# Fitting a minibinder to the strands and loops of Gp37

A phenylalanine sits on a loop of Gp37, a protein from Enterobacterales, offering its aromatic ring beside a stretch of beta strands. This surface is the target for a 91-residue minibinder.

Target sequence: MAMSITIDILDGILNRLKEVHGRELAIEYFPEQPANYRLNHPVGAVLISYSRSSFATNEAIDSTWMNREMTIPLTLMFRQLHGKAGVIAYLDKLRLTLTGWIPPHCDVSLKPVSESFLAQNAGVWQYALDFTTKTNQIQADMGISPHLAYEDIP

Starting binder: DVDARVDRIAARLPGGIGADDGLIEAIRAFLALQDAEEELADADDDDDDDELEAELERAERAFRRAVRRLSRRNGSYYPRVELVIAVIVQN

Predicted complex (target, then binder):
């Protein structure tokens, strides 16, 4: 079975958020048809997505791989602005939950890179909270020792 | 009666209408898309389903175009903009 590093990273983030906040909020992957999304939770929802990676070859001293910086946008949909159940409080809580936590296959913890108001109508406050993390793209097949591979011995 | 629906939605946004014409245009396109979807769903045996489906596809493309324009202007993750508009219209 081929392993999907990106899926593992996203699953890790989803499971981390569910573990800490899942009793209080809906924690979901971003919908495949965003135009059809409906907020059905009485407090709010956090929608997890993957938007971009950038790749760089300047790894540390023994680079046999390239750095991959991933961008993880969170979209927040909340019924209230203020109070303990409001989006302002949860922006703080979500930043604390993910900042300093290292997802599977990643070299660094998630880092917040931007947070912004998106929209408000009478019933829903919408915010963005975007993170980055770093992982590696290996030039060779996974699991190959840089010292020795038996396939290289005739 | 898309214009009247747009006016009601715009009145509830935290800014004056016209403060973000790109958002208003995207909302208008979304409402037109919803109308096209409803017309197809309500079609009976006498209606031309092929024409209704073509109109739906045109409305979908117009909505995506408006959202892409708005996303580029604001530097926002494109699918997030679609979701934001859908939630605005629902409430």
């Amino acid at each position: 079975m081929a392993m999907s590093i990106t899926i593992d990273i996203l699953d890790g983030i989803l499971n981390r958020l569910k573990e800490v906040h899942g009793r209080e909020l809906a924690i979901e992957y971003f919908p495949e048809q965003p135009a059809n999304y409906r907020l059905n939770h009485p407090v709010g929802a956090v929608l997890i997505s993957y938007s971009r990676s950038s790749f760089a070859t300047n790894e540390a001293i023994d680079s046999t791989w390239m750095n991959r910086e991933m961008t993880i946008p969170l979209t927040l949909m909340f019924r209230q602005l203020h109070g303990k159940a409001g989006v302002i409080a949860y922006l703080d809580k979500l930043r604390l939950t993910l900042t300093g936590w290292i997802p599977p296959h990643c070299d660094v913890s998630l880092k917040p890179v931007s947070e912004s108001f998106l929209a408000q109508n009478a019933g829903v406050w919408q915010y963005a909270l975007d993170f980055t993390t770093k992982t590696n793209q290996i030039q060779a097949d996974m699991g190959i020792s840089p010292h020795l591979a038996y396939e290289d011995i005739p | 009666d898309v214009d009247a629906r747009v006016d009601r939605i715009a009145a509830r946004l935290p800014g004056g209408i016209g403060a973000d014409d790109g958002l208003i245009e995207a909302i208008r396109a979304f409402l037109a898309l919803q109308d096209a979807e409803e017309e197809l769903a309500d079609a009976d045996d006498d209606d031309d389903d092929d024409e209704l489906e073509a109109e739906l596809e045109r409305a979908e493309r117009a909505f995506r175009r408006a959202v892409r324009r708005l996303s580029r202007r604001n530097g926002s993750y494109y699918p997030r903009v679609e979701l934001v508009i859908a939630v605005i219209v629902q409430n």

Every structure and outcome here reflects a computer model's view of the interface, with nothing measured at the bench.

The binder lays its fourth helix across that phenylalanine, target F30, and the neighbouring strands. Each design is compared with the incumbent, the best so far, and its substitutions carry forward only if it takes over.

## The middle of helix 4

Problem: Hypothetically, would V84T make this binder worse or better at binding Gp37?

Solution: Neither, by prediction, so valine stays. Binder V84 rests against target L118 and Q126. Threonine, similar in shape but polar, still touches and hydrogen-bonds to Q126, and loses L118 at no apparent cost.

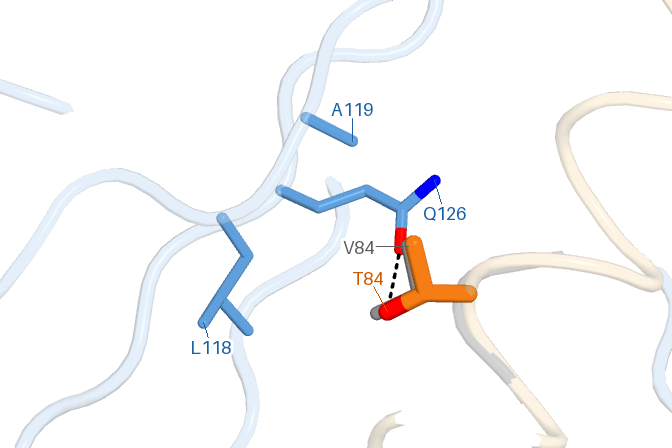
V84T near target L118, A119 and Q126, with the old side chain gray, the new one orange and target residues blue. Each close-up shows one of several predicted models, with close polar atoms joined by dashes; the discussion ignores those that don't recur across predictions.

Problem: Does L83F leave the binder's predicted affinity intact?

Solution: No, predicted affinity drops sharply. Binder L83 nestles among target F30, P31, P34, Y37, L47 and M77. With phenylalanine, the binder cannot be placed reliably, suggesting that this greasy pocket has no room for a rigid ring.

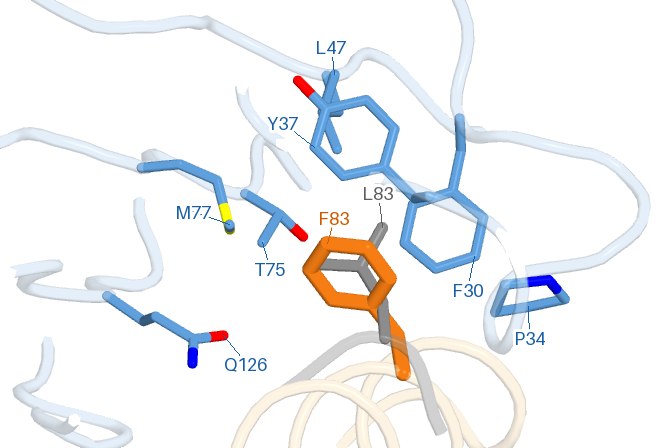
L83F among target F30, P34, Y37, L47 and M77.

Problem: Is L13E/L83K predicted to strengthen or weaken binding?

Solution: Predicted to weaken it greatly, with no dependable binding position. Binder loop residue L13 only grazes target Q120, whereas L83 fills the pocket. Burying lysine's charge is the likelier culprit, though the pair cannot be separated.

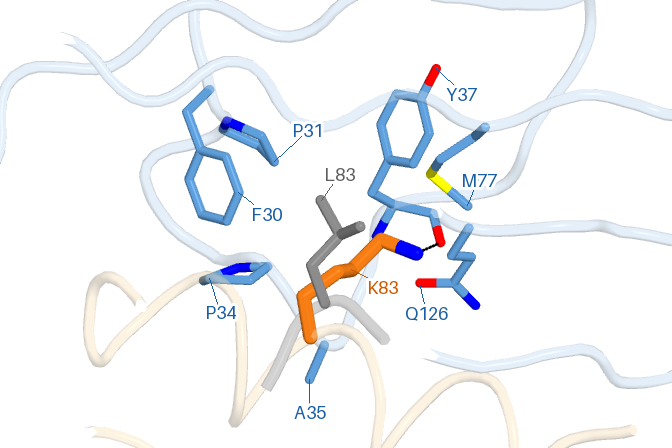
L83K among target F30, P31, P34, Y37 and M77.

Problem: Would R12L/L83F make the modelled binding worse or better?

Solution: Far worse, and the predicted placement is again uncertain. Binder R12, on helix 1, merely brushes target Q120 and N121. L83F causes a large loss by itself, and R12L does not rescue it.

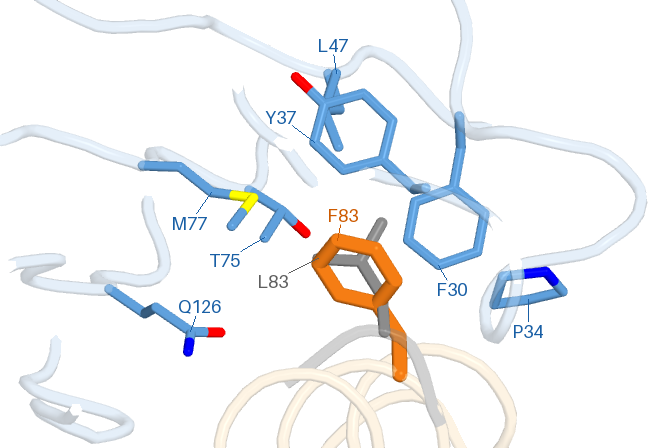
L83F beside target F30, Y37, T75, M77 and Q126.

## The flanks of helix 4

Problem: Does predicted affinity stay the same with N74M?

Solution: No, it is predicted to increase, and this design becomes the incumbent. Binder N74, on helix 3, has no lasting contact, while methionine reaches target L118. Covering that leucine with a flexible, nonpolar chain plausibly helps, although contacts also shift elsewhere.

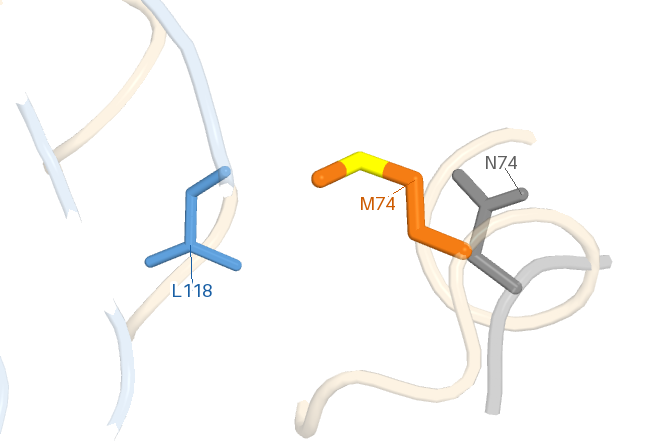
N74M next to target L118.

Problem: Is the binder variant F30V/M74N predicted to strengthen or weaken binding?

Solution: Predicted to weaken it. The binder's own F30, on helix 2, leans on target A35, a contact valine loses. M74N gives up target L118 and undoes the previous gain, so the share owed to F30V is unknown.

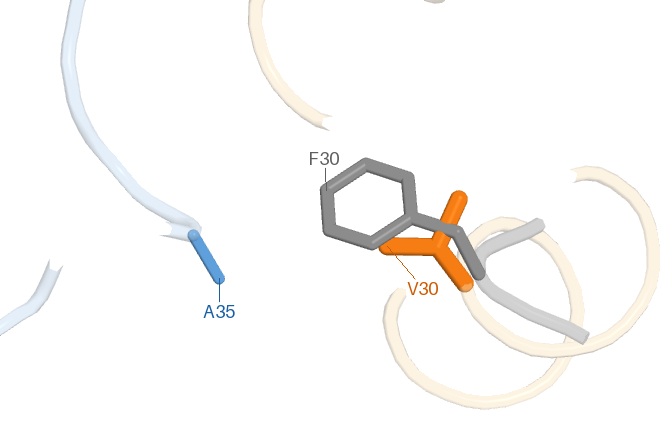
Binder F30V next to target A35.

Problem: Hypothetically, would I88V make binding worse or better?

Solution: Neither, in the model, so isoleucine stays. Binder I88, on helix 4, touches target A119 and N121. The smaller valine loses A119 but adds a backbone hydrogen bond to N121, perhaps an even trade.

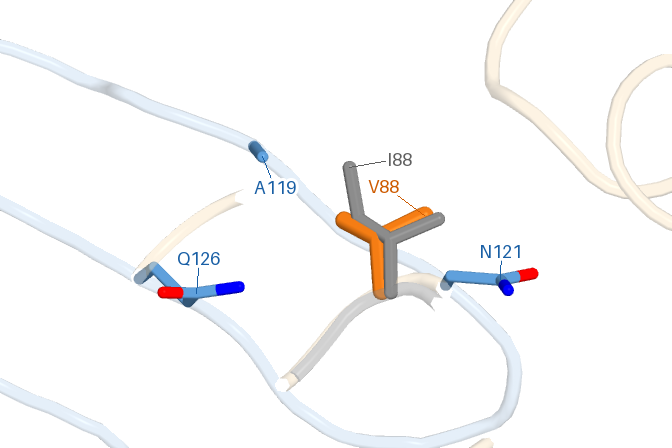
I88V beside target A119, N121 and Q126.

Problem: Does S76A leave the computed affinity intact?

Solution: No, computed affinity drops. Binder S76, in the loop before helix 4, skims target L118, and alanine makes no consistent contact. Neighbouring binder Y77 also loses its hydrogen bond to target S49. This loop may prefer a polar residue, but the contacts give no firm explanation.

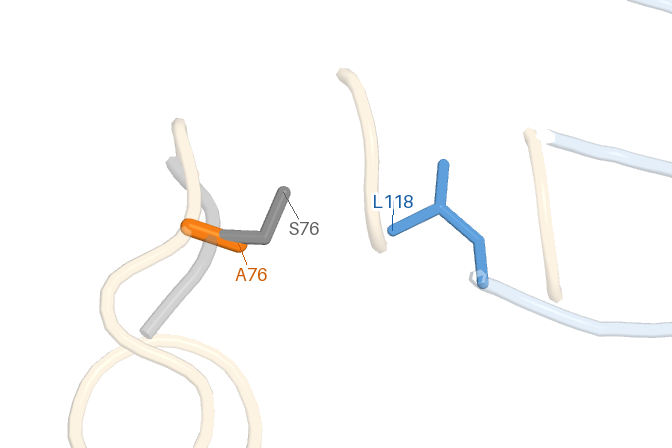
S76A next to target L118.

## Along the length of helix 4

Problem: Is V87R expected to strengthen or weaken binding?

Solution: Expected to weaken it severely. Binder V87 fits against target Y37, M77, V124 and Q126. Arginine forfeits that packing and brings a positive charge near target R38, probably adding repulsion.

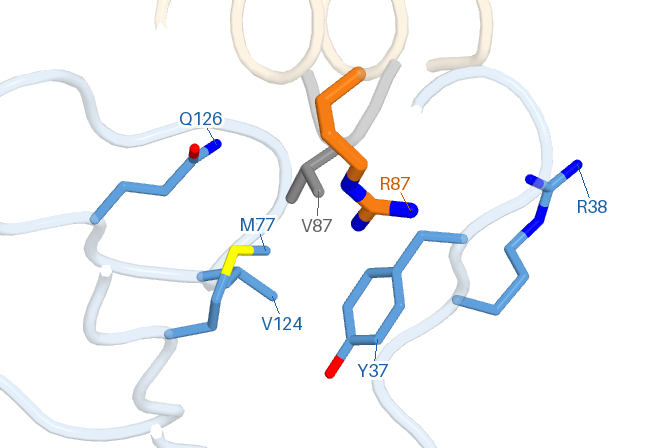
V87R among target Y37, R38, M77, V124 and Q126.

Problem: Would P79R/E82A make the predicted binding worse or better?

Solution: Better, by prediction, and both substitutions join M74 in the incumbent. Binder R79 lies against target F30 as proline does, and A82, like glutamate, hardly meets target P34. Farther along, binder Q90 and N91 gain backbone-mediated hydrogen bonds with target Y37, R38 and L39. The helix may settle differently, but neither substitution can claim the credit alone.

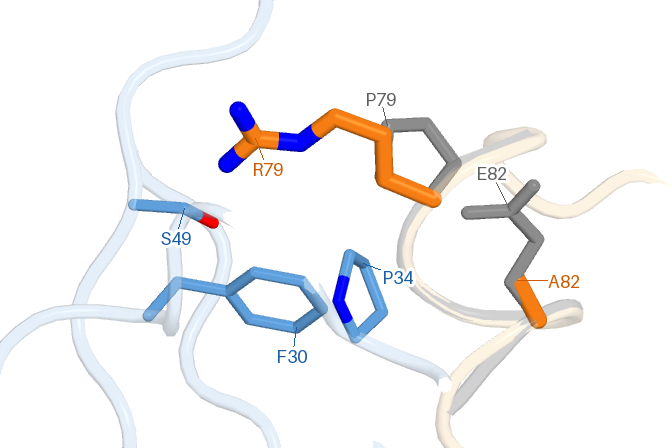
P79R/E82A near target F30, P34 and S49.

Problem: Does predicted affinity hold with R79L/I88L?

Solution: No, it is predicted to fall steeply. In the incumbent, binder R79 touches target F30, and I88 makes a backbone hydrogen bond to target N121. The double leucine variant yields no trustworthy arrangement, leaving the cause unclear.

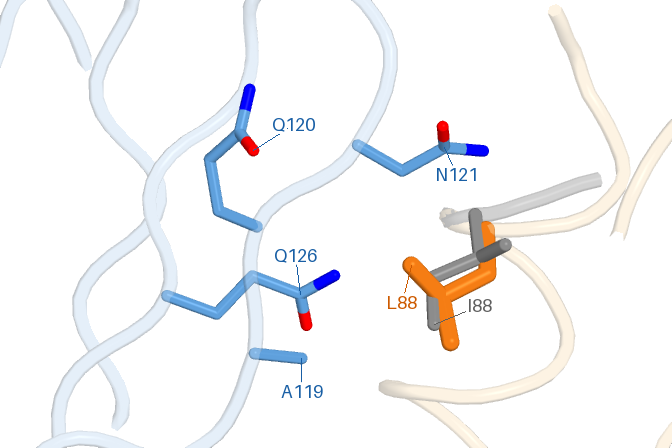
I88L beside target A119, Q120, N121 and Q126.

Problem: Is R79M/I88W predicted to strengthen or weaken binding?

Solution: Predicted to weaken it greatly. The same contacts with target F30 and N121 are at stake, and the binder again finds no convincing fit. Losing arginine could matter, as could replacing a beta-branched side chain (isoleucine or valine) at binder position 88.

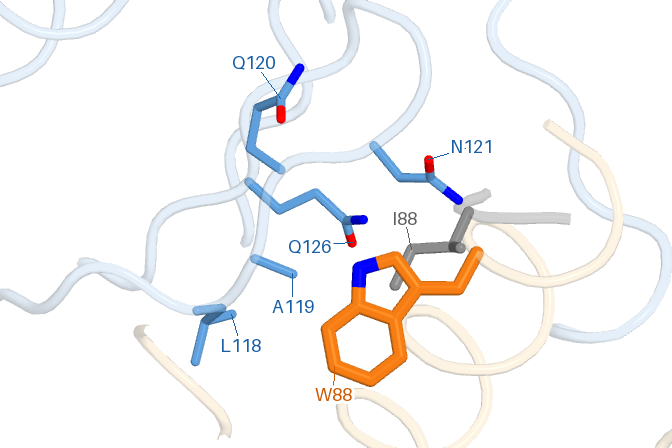
I88W beside target L118, A119, Q120, N121 and Q126.

## The far end of helix 4

Problem: Hypothetically, would Q90N make this a worse binder or a better one?

Solution: A better one, the model predicts, and N90 is carried forward. Binder Q90 hydrogen-bonds to the backbone of target A35 and Y37 and also engages R38. Asparagine, one carbon shorter, keeps the first two bonds and releases R38. Its lower flexibility may help, since the contacts alone do not explain the gain.

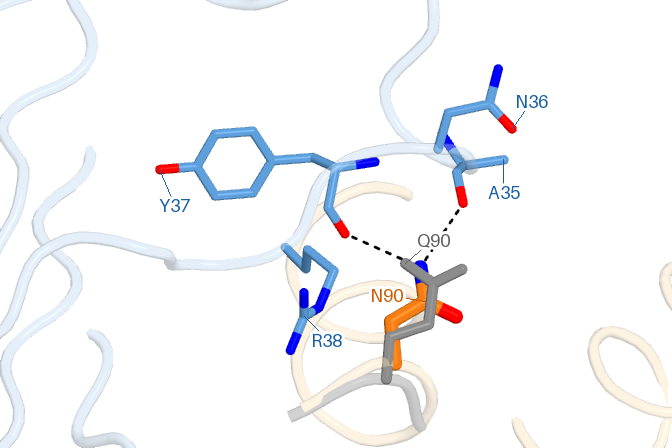
Q90N alongside target A35, N36, Y37 and R38.

Problem: Does V87T leave the modelled affinity intact?

Solution: No, modelled affinity plunges. Threonine keeps valine's contacts with target M77, V124 and Q126 but loses Y37. The two are nearly the same size, so the likely penalty is placing a hydroxyl in largely nonpolar surroundings, consistent with V87R.

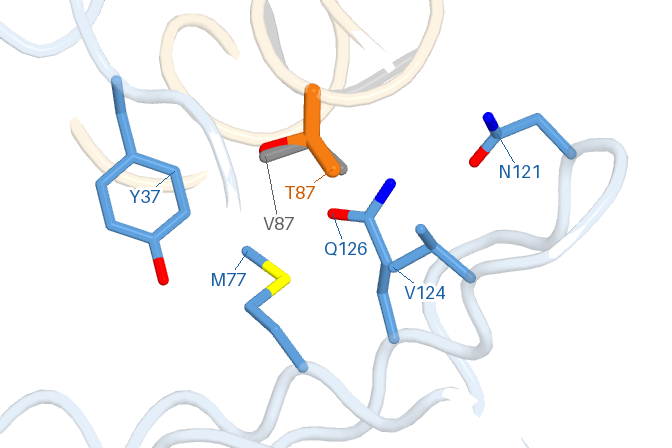
V87T among target Y37, M77, V124 and Q126.

## The rim and supporting helices

Problem: Is R12K predicted to strengthen or weaken binding?

Solution: Neither; predicted binding stays about the same, and arginine remains. Both long, positively charged side chains reach from binder helix 1 to target A122, apparently doing the same job.

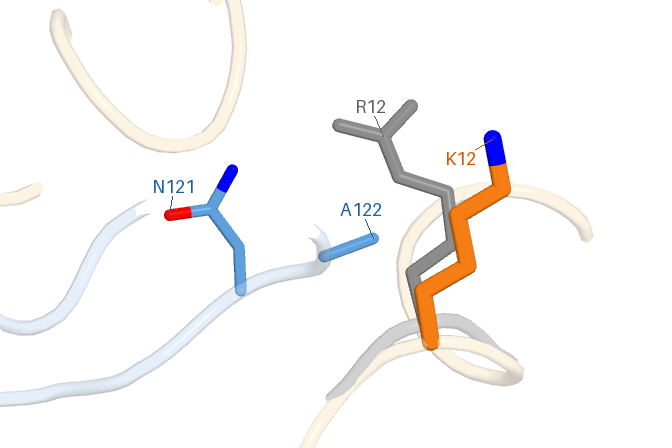
R12K near target N121 and A122.

Problem: Would A32V/S76Q make the computed binding worse or better?

Solution: Better, as computed, making this design the incumbent. Binder position 32, on helix 2, has no persistent target contact before or after. Binder Q76 hydrogen-bonds to target S116 and settles against L118, which serine only skims. Glutamine's reach is a plausible explanation, but A32V could contribute through the binder's fold.

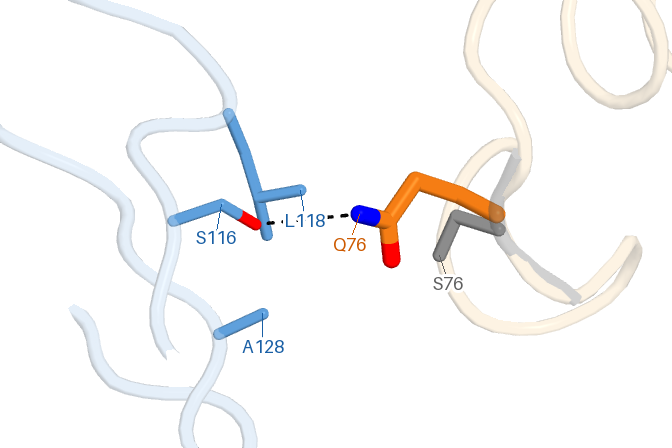
S76Q beside target S116, L118 and A128.

## The whole interface

The best design overall carries A32V/N74M/S76Q/P79R/E82A/Q90N. It is predicted to bind far better than the starting binder, with a confidently modelled interface.

Final binder: DVDARVDRIAARLPGGIGADDGLIEAIRAFLVLQDAEEELADADDDDDDDELEAELERAERAFRRAVRRLSRRMGQYYRRVALVIAVIVNN

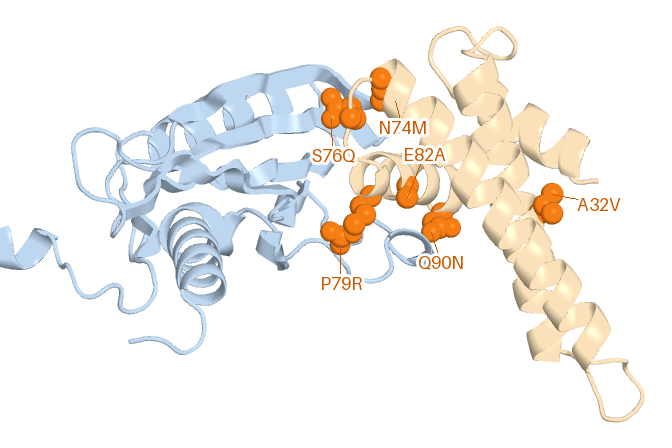
The final complex, with the target pale blue, the binder pale orange and side chains that differ from the start as orange spheres.

The predictions favor compact, nonpolar anchors on binder helix 4: L83 in the pocket beside target F30, and V87 against target Y37, M77 and V124. Binder R80, never varied, adds a salt bridge to target D130.

Around those anchors, they favor binder M74 on target L118, a polar residue at binder position 76 (glutamine, tested with V32), R79 together with A82, and the short amide of N90 against the target's loop backbone. The binder tolerates the conservative substitutions V84T, I88V and R12K.

The predictions argue against an aromatic ring or, probably, a charge at binder position 83, a polar or charged side chain at 87, alanine at 76, and exchanging R79 and I88 together for leucines or bulkier nonpolar residues.